# Designing an antibody Fv against a Uma2 family endonuclease

The target is a Uma2 family endonuclease from Streptomycetaceae: MPPSPFDMADVLFDRFPRHRVEILGGLVSVEPLPDGGHAEILTDVMAALFRAGLDEPGRAEVFRQLAIRLPTGPFDYAMPDVSVVEPESDDRMLDFNCYDCYDPACFRLVVEVGSSVLGDELTRKPAAYAAAGVPVYVVVDRAGEQVVVFTEPRGAEYRVREVRRPGEEFTLPPSIGASVTFAVADLVEVRR

The starting Fv, numbered sequentially along each chain, is: VH: EVKLVESGGGLVQPGGSLRLACATSGFIVEKSSGSWVRQPPGKALEWLGFIGDKLNNYTTEYSASVKGRFTISRDNSQSSLYLQMNTLRAEDSATYYCARKDYSDPRRREYWGQGTLVTVSA VL: DIVMTQSPSSLAVSAGEKVTMNCKSSQSLQTRFTGKNLLAWYQQKPGQSPKLLIYWASKRQSGVPDRFTGSGSGTDFALTISSVQAEDLAVYYCKQTLKGRTFGGGTKLEIK

All structures here, and all verdicts on whether a swap strengthens, weakens or preserves binding, are computed rather than measured.

## CDR-L1 and CDR-H3

The first variant makes two swaps in CDR-L1, L:F33K and L:K36W (H: and L: mark the antibody's heavy and light chains; target residues have no prefix). L:F33 nestles among F13, A67, Y77, M79, Y99 and D100, with its backbone hydrogen-bonded to D100. L:K36 forms a salt bridge with D90 and rests against M93.

Predicted affinity decreases sharply, and the starting design remains the running best. The complex cannot be modelled reliably. Placing a charge in a largely hydrophobic pocket and removing a salt bridge could both contribute.

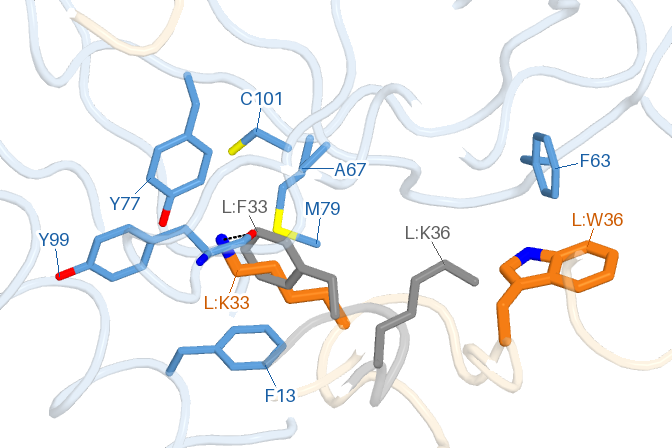
L:F33K and L:K36W, with old side chains in gray, new ones in orange, and target residues including F13, Y77, M79 and Y99 in blue. Only one of the repeated predictions is pictured each time, with dashes for its possible hydrogen bonds; the discussion ignores those that don't recur across predictions.

The next variant pairs H:R108W in CDR-H3 with L:G35K in CDR-L1. H:R108 lies against R92 and hydrogen-bonds to the M93 backbone, while L:G35 only grazes D100. The pair is expected to reduce affinity. No dependable structure emerges, but tryptophan may fail to reproduce arginine's hydrogen bonding, or CDR-L1 may need glycine's flexibility.

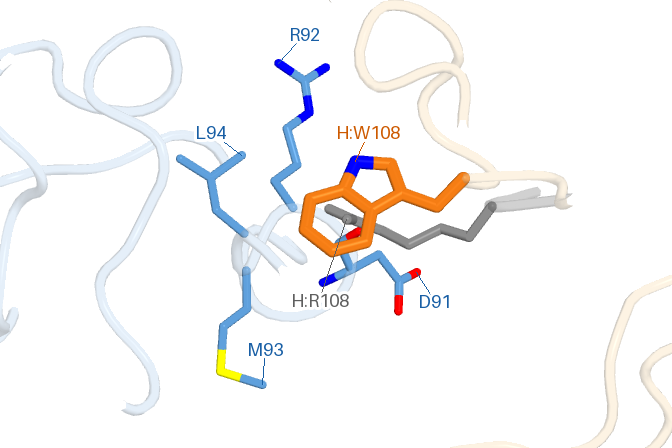
H:R108W with target residues D91, R92, M93 and L94.

L:R32M replaces a CDR-L1 arginine that forms salt bridges with D10 and D14 and touches F13. This swap is predicted to be deleterious. Its new contacts are uncertain, but methionine keeps a long side chain while dropping the charge, which suggests that this acidic target helix favors a positive partner.

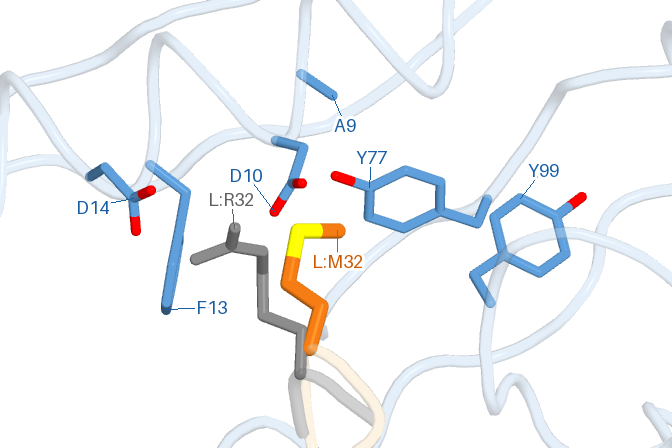
L:R32M with target residues D10, F13 and D14.

H:D105S alters a CDR-H3 residue with no persistent target contact, and its companion L:F33N replaces the ring lying among F13, Y77, M79 and Y99. Predicted affinity decreases, and the binding mode is unresolved. The loss of nonpolar surface at L:33 is the likelier cause, though the two effects cannot be separated.

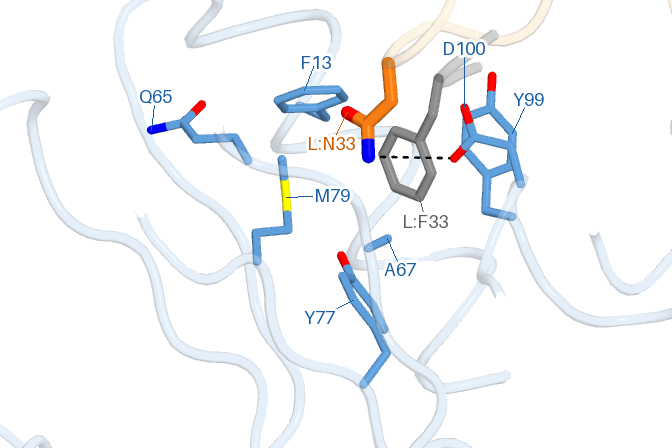
L:F33N with target residues F13, Y77, M79 and Y99.

In L:T31Y, the outgoing CDR-L1 threonine sits against D100 and hydrogen-bonds to it. The swap is expected to reduce affinity. The model cannot place this variant with confidence. Tyrosine also has a hydroxyl, but probably holds it too far out, on too bulky a ring, to serve the same role.

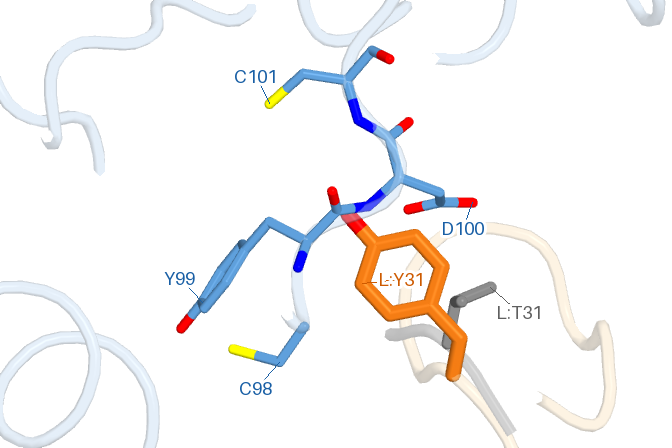
L:T31Y overlaid on the earlier design's pose, with target residues C98, Y99, D100 and C101.

Another variant combines H:K101Y with L:F33Y. H:K101, in CDR-H3, forms a salt bridge with D95, and L:F33 occupies the pocket lined by F13 and M79. Together the swaps are predicted to be strongly deleterious, so the starting design is still the running best. With no trustworthy pose, both the lost charge pair and the cost of burying a hydroxyl remain plausible causes.

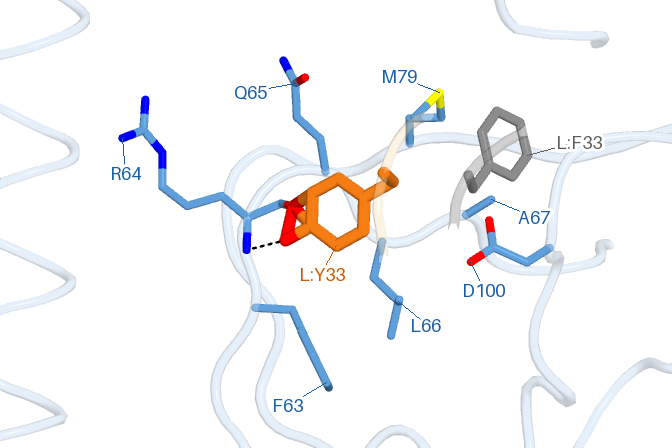
L:F33Y with target residues Q65, A67, M79 and D100.

## CDR-L2 and CDR-L3

L:W56Y exchanges one aromatic residue for another in CDR-L2, where the tryptophan leans on M93. The swap is predicted to be neutral and is not carried forward. Tyrosine keeps the M93 contact and adds a hydrogen bond to the D90 backbone. Among other changes, L:R32 gains a backbone hydrogen bond with C98, while H:K101 loses its salt bridge to D95. The gains and losses appear to cancel.

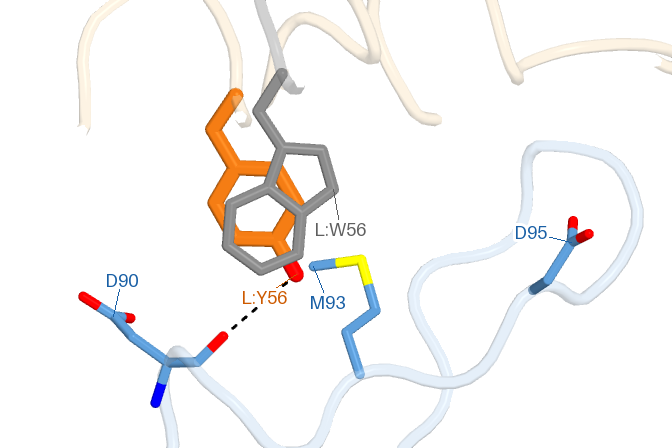
L:W56Y with target residues D90, M93 and D95.

In CDR-L3, L:L98Y replaces a leucine that only brushes N97 and C98. Predicted affinity increases, and this variant becomes the running best. The tyrosine lies against C98, and the backbones of both L:Y98 and L:R32 now hydrogen-bond to the C98 backbone, although L:K59 loses its salt bridge with D91. Backbone bonds do not require tyrosine, so the ring may help indirectly, by seating both loops more closely on the target.

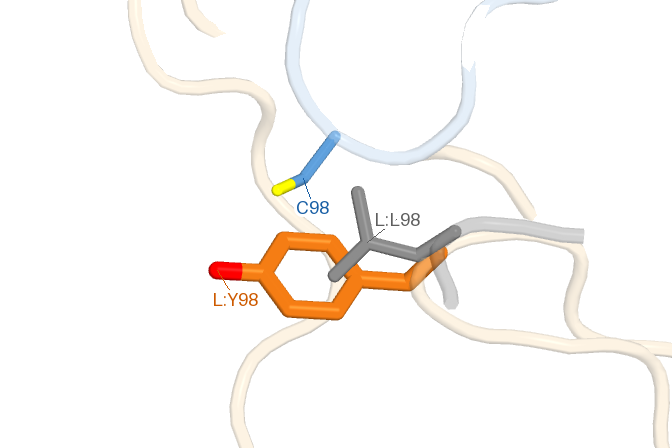
L:L98Y with target residue C98.

## CDR-H1, CDR-H2 and the pocket around L:F33

On that background come H:V29L and H:S33D in CDR-H1, with H:N57H in CDR-H2. Neither H:V29 nor H:S33 contacts the target consistently, and H:N57 just skims P71, G73 and P74. The trio is expected to enhance affinity greatly, and all three swaps join L:L98Y in the running best.

H:H57 hydrogen-bonds to the P71 backbone and rests on G73 and P74. A flat, polar ring plausibly suits this loop, where prolines and glycine offer nonpolar surface and accessible backbone. H:L29 still makes no lasting contact, and H:D33 sits near the like charge of D95, which would normally be unfavorable. The histidine is therefore the most visible explanation, but no variant isolates it.

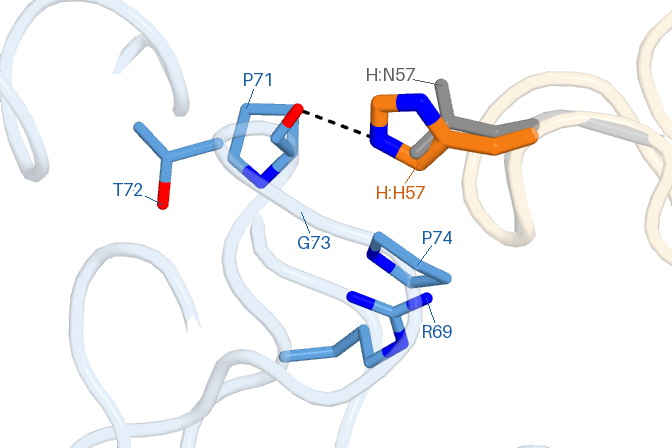
H:N57H with target residues P71, G73 and P74.

The next variant carries H:L55I, L:F33L and L:T97E. H:L55, in CDR-H2, touches R69, P71 and P104, and its backbone hydrogen-bonds to R69. L:F33 fills its pocket, while L:T97 in CDR-L3 scarcely reaches N97. Predicted affinity decreases steeply.

L:L33 keeps F13, M79, Y99 and D100 but loses A67 and Y77. H:I55 trades P71 for L94 and gives up the hydrogen bond, and L:E97 finds no steady partner. An underfilled pocket may be part of the cost.

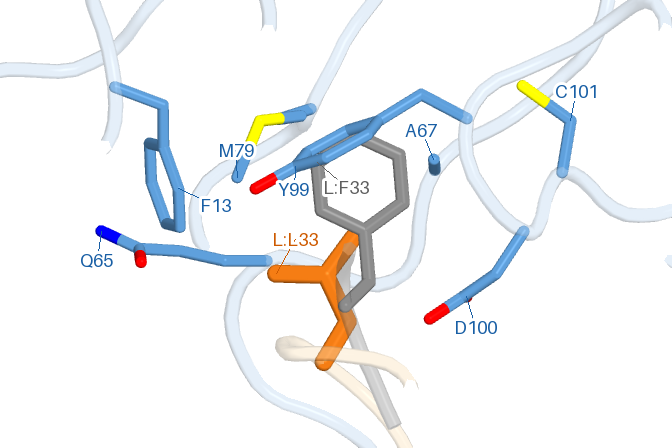
L:F33L with target residues F13, A67, M79 and Y99.

L:F33M changes only the phenylalanine that contacts F13, A67, Y77, M79, Y99 and D100. This swap is predicted to be strongly deleterious. Methionine retains just F13 and M79, and the backbone hydrogen bond to D100 disappears. The antibody also shifts, and H:L55 and H:N56 lose their hydrogen bonds to R69. Hydrophobicity alone seems insufficient here: the broad, rigid ring probably helps position the whole Fv.

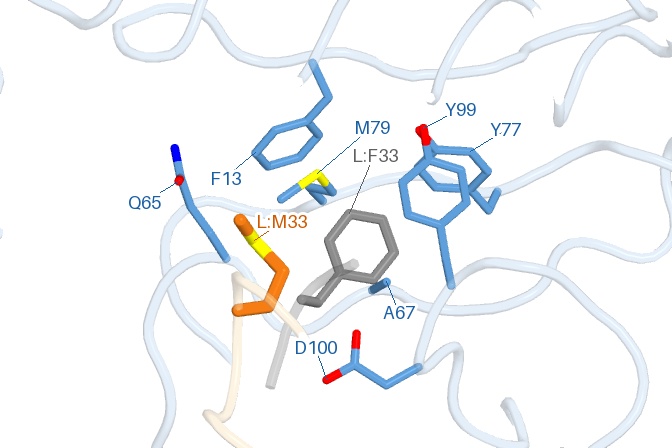
L:F33M with target residues F13, Y77, M79 and D100.

H:N56L, in CDR-H2, replaces an asparagine hydrogen-bonded to R69, and the accompanying L:T97S trims a threonine in marginal contact with N97. The pair is predicted to be beneficial, and both swaps enter the running best.

H:L56 now lies against F96, as does H:Y103, while L:S97 only grazes F96 and N97. H:R108 gains a hydrogen bond to the D90 backbone, and L:T31 reaches C98. Nonpolar packing around F96 may outweigh the hydrogen bonds to R69 lost at H:55 and H:56, although the serine could also contribute.

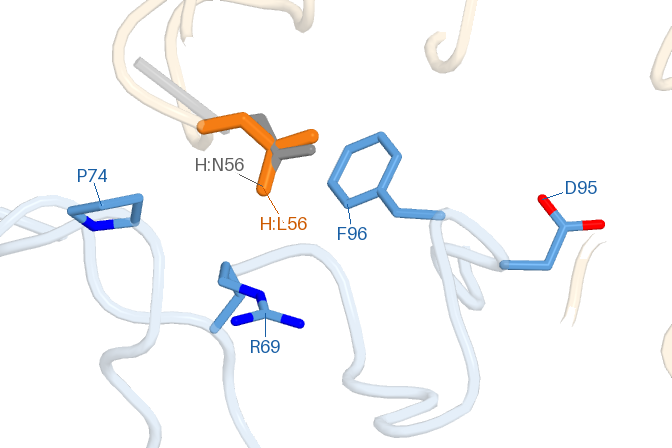
H:N56L with target residues R69, P74 and F96.

## Around the target loop from M93 to D103

L:L38F in CDR-L1 is combined with L:R101Y in CDR-L3. The leucine touches N97, and the arginine hydrogen-bonds to the F96 backbone. A large decrease in predicted affinity follows.

Both new rings find partners: L:F38 meets M93, D95 and D100, and L:Y101 meets F96. However, the arginine's hydrogen bond is gone, H:L56 and H:Y103 lose F96, and a salt bridge between H:K31 and D103 breaks. The added bulk may displace useful heavy-chain contacts.

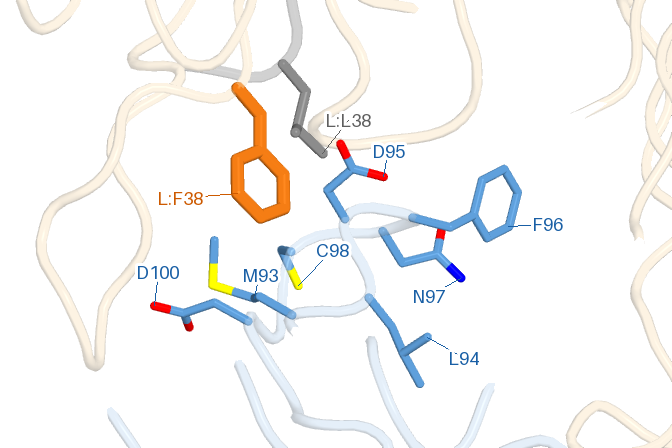
L:L38F with target residues M93, D95, N97 and D100.

L:R32S and L:T34Q flank the pocket phenylalanine. In the running best, L:R32 forms a salt bridge with D10, touches F13 and Y99, and shares a backbone hydrogen bond with C98. L:T34 hydrogen-bonds to D100 through both backbone and side chain and contacts Y102. These swaps are expected to reduce affinity substantially.

L:S32 keeps F13 but offers D10 only a hydrogen bond. L:Q34 reaches target residue L66, yet loses Y102 and the side-chain bond to D100. The H:K31 salt bridge also breaks. Poorer pairing with the target's acidic groups is a likely cause, consistent with L:R32M.

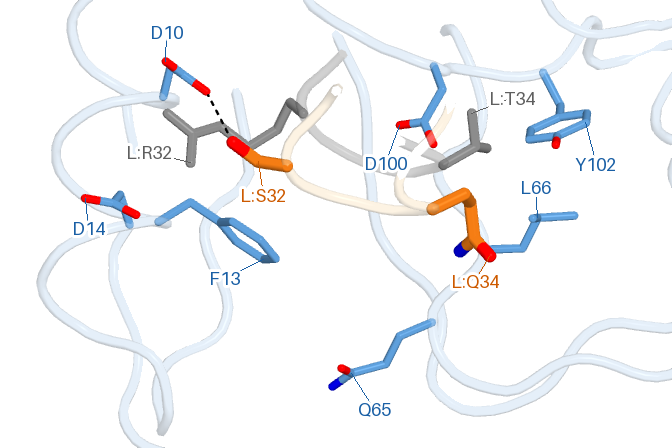
L:R32S and L:T34Q with target residues D10, F13, D100 and Y102.

H:L55F, H:Y103Q and L:R101S span three loops. H:L55 contacts R69, P71 and P104, H:Y103 in CDR-H3 covers L94 and F96, and L:R101 bonds to the F96 backbone. Predicted affinity decreases markedly. H:F55 loses P104, H:Q103 hardly reaches L94, and L:S101 has no stable contact. Much of the cost may come from a looser hold on F96, though the H:K31 salt bridge is again lost too.

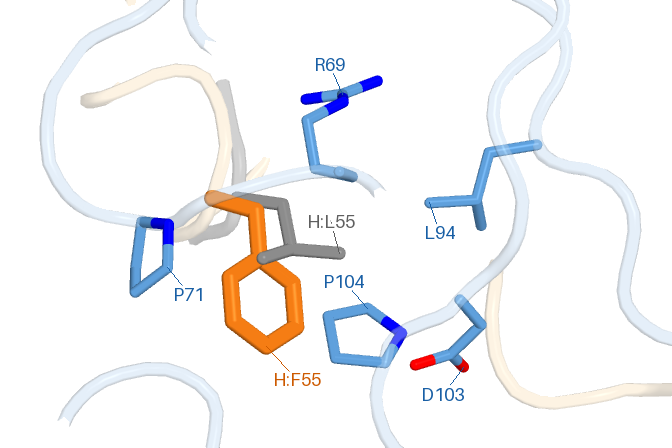
H:L55F with target residues R69, P71 and P104.

Another variant brings together H:L56F, L:F33L and L:K99P. H:L56 rests on F96, and L:F33 fills its pocket, now touching C101 as well. L:K99, in CDR-L3, forms salt bridges with D7 and D10 and contacts C98. The combination is predicted to be highly deleterious and yields no reliable structure. Proline removes a charge and constrains the backbone, leucine may underfill the pocket, and phenylalanine may crowd F96.

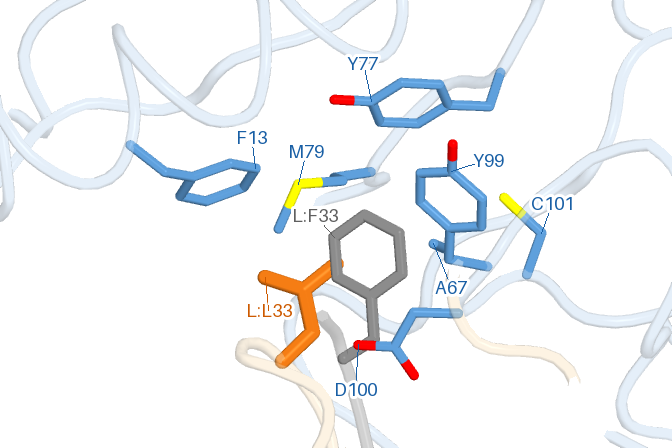
L:F33L with target residues F13, Y77, M79 and C101.

H:K101H, L:T31N and L:Y98F all alter residues facing the same target loop. H:K101 pairs with D95, L:T31 touches C98 and hydrogen-bonds to D100, and L:Y98 holds C98 through packing and a backbone bond. The variant is expected to reduce affinity greatly. Its pose is too uncertain for contacts to explain the result, but histidine, mostly uncharged at neutral pH, may be a poor partner for D95, and asparagine may not match threonine's fit at D100.

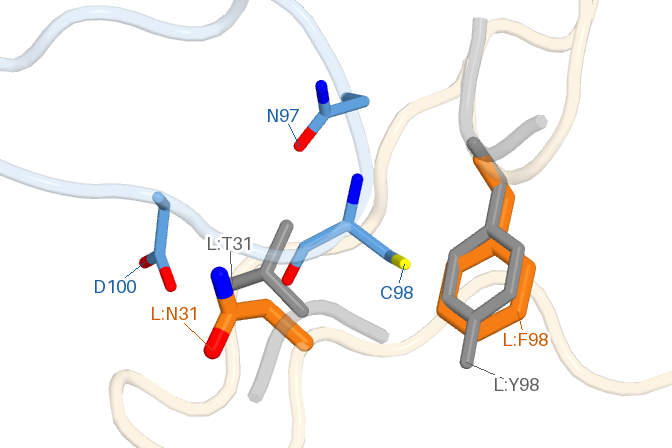
L:T31N and L:Y98F overlaid on the earlier design's pose, with target residues N97, C98 and D100.

## The interface as a whole

The best design overall carries L:L98Y, H:V29L, H:S33D, H:N57H, H:N56L and L:T97S. Its predicted affinity is far higher than the starting design's, and its interface is modelled with confidence.

Its sequence is: VH: EVKLVESGGGLVQPGGSLRLACATSGFILEKSDGSWVRQPPGKALEWLGFIGDKLLHYTTEYSASVKGRFTISRDNSQSSLYLQMNTLRAEDSATYYCARKDYSDPRRREYWGQGTLVTVSA VL: DIVMTQSPSSLAVSAGEKVTMNCKSSQSLQTRFTGKNLLAWYQQKPGQSPKLLIYWASKRQSGVPDRFTGSGSGTDFALTISSVQAEDLAVYYCKQSYKGRTFGGGTKLEIK

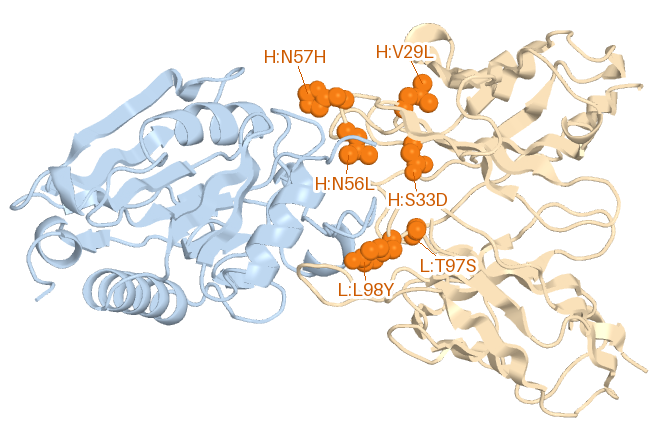
The final complex, with the target in pale blue, the binder in pale orange and the side chains that differ from the start as orange spheres.

The predictions favor a binder anchored by CDR-L1, with phenylalanine at L:33 in the pocket formed by F13, A67, Y77, M79 and Y99. Around it, they favor arginine at L:32 facing D10, and small hydrogen-bonding threonines facing D100 at L:31 and, less certainly, L:34. The best design also keeps lysines at L:36, L:99, H:31 and H:101 opposite target aspartates, and arginines at H:108 and L:101 bonded to target backbone, though none of these is tested alone.

The predicted gains come with closer packing on the target's loops: tyrosine at L:98 against C98, histidine at H:57 against P71 to P74, and leucine at H:56 joining H:Y103 on F96. Only the L:98 swap is shown to help by itself. Nearby, leucine at H:55 covers P71 and P104, while L:56 accepts either tryptophan or tyrosine against M93.

The predictions argue against replacing L:F33, even with another hydrophobic residue, against removing positive charges that face the D10 helix, and against adding bulk where a small residue such as L:T31 already fits. They favor new contacts that leave the hold on the pocket, D100 and F96 intact.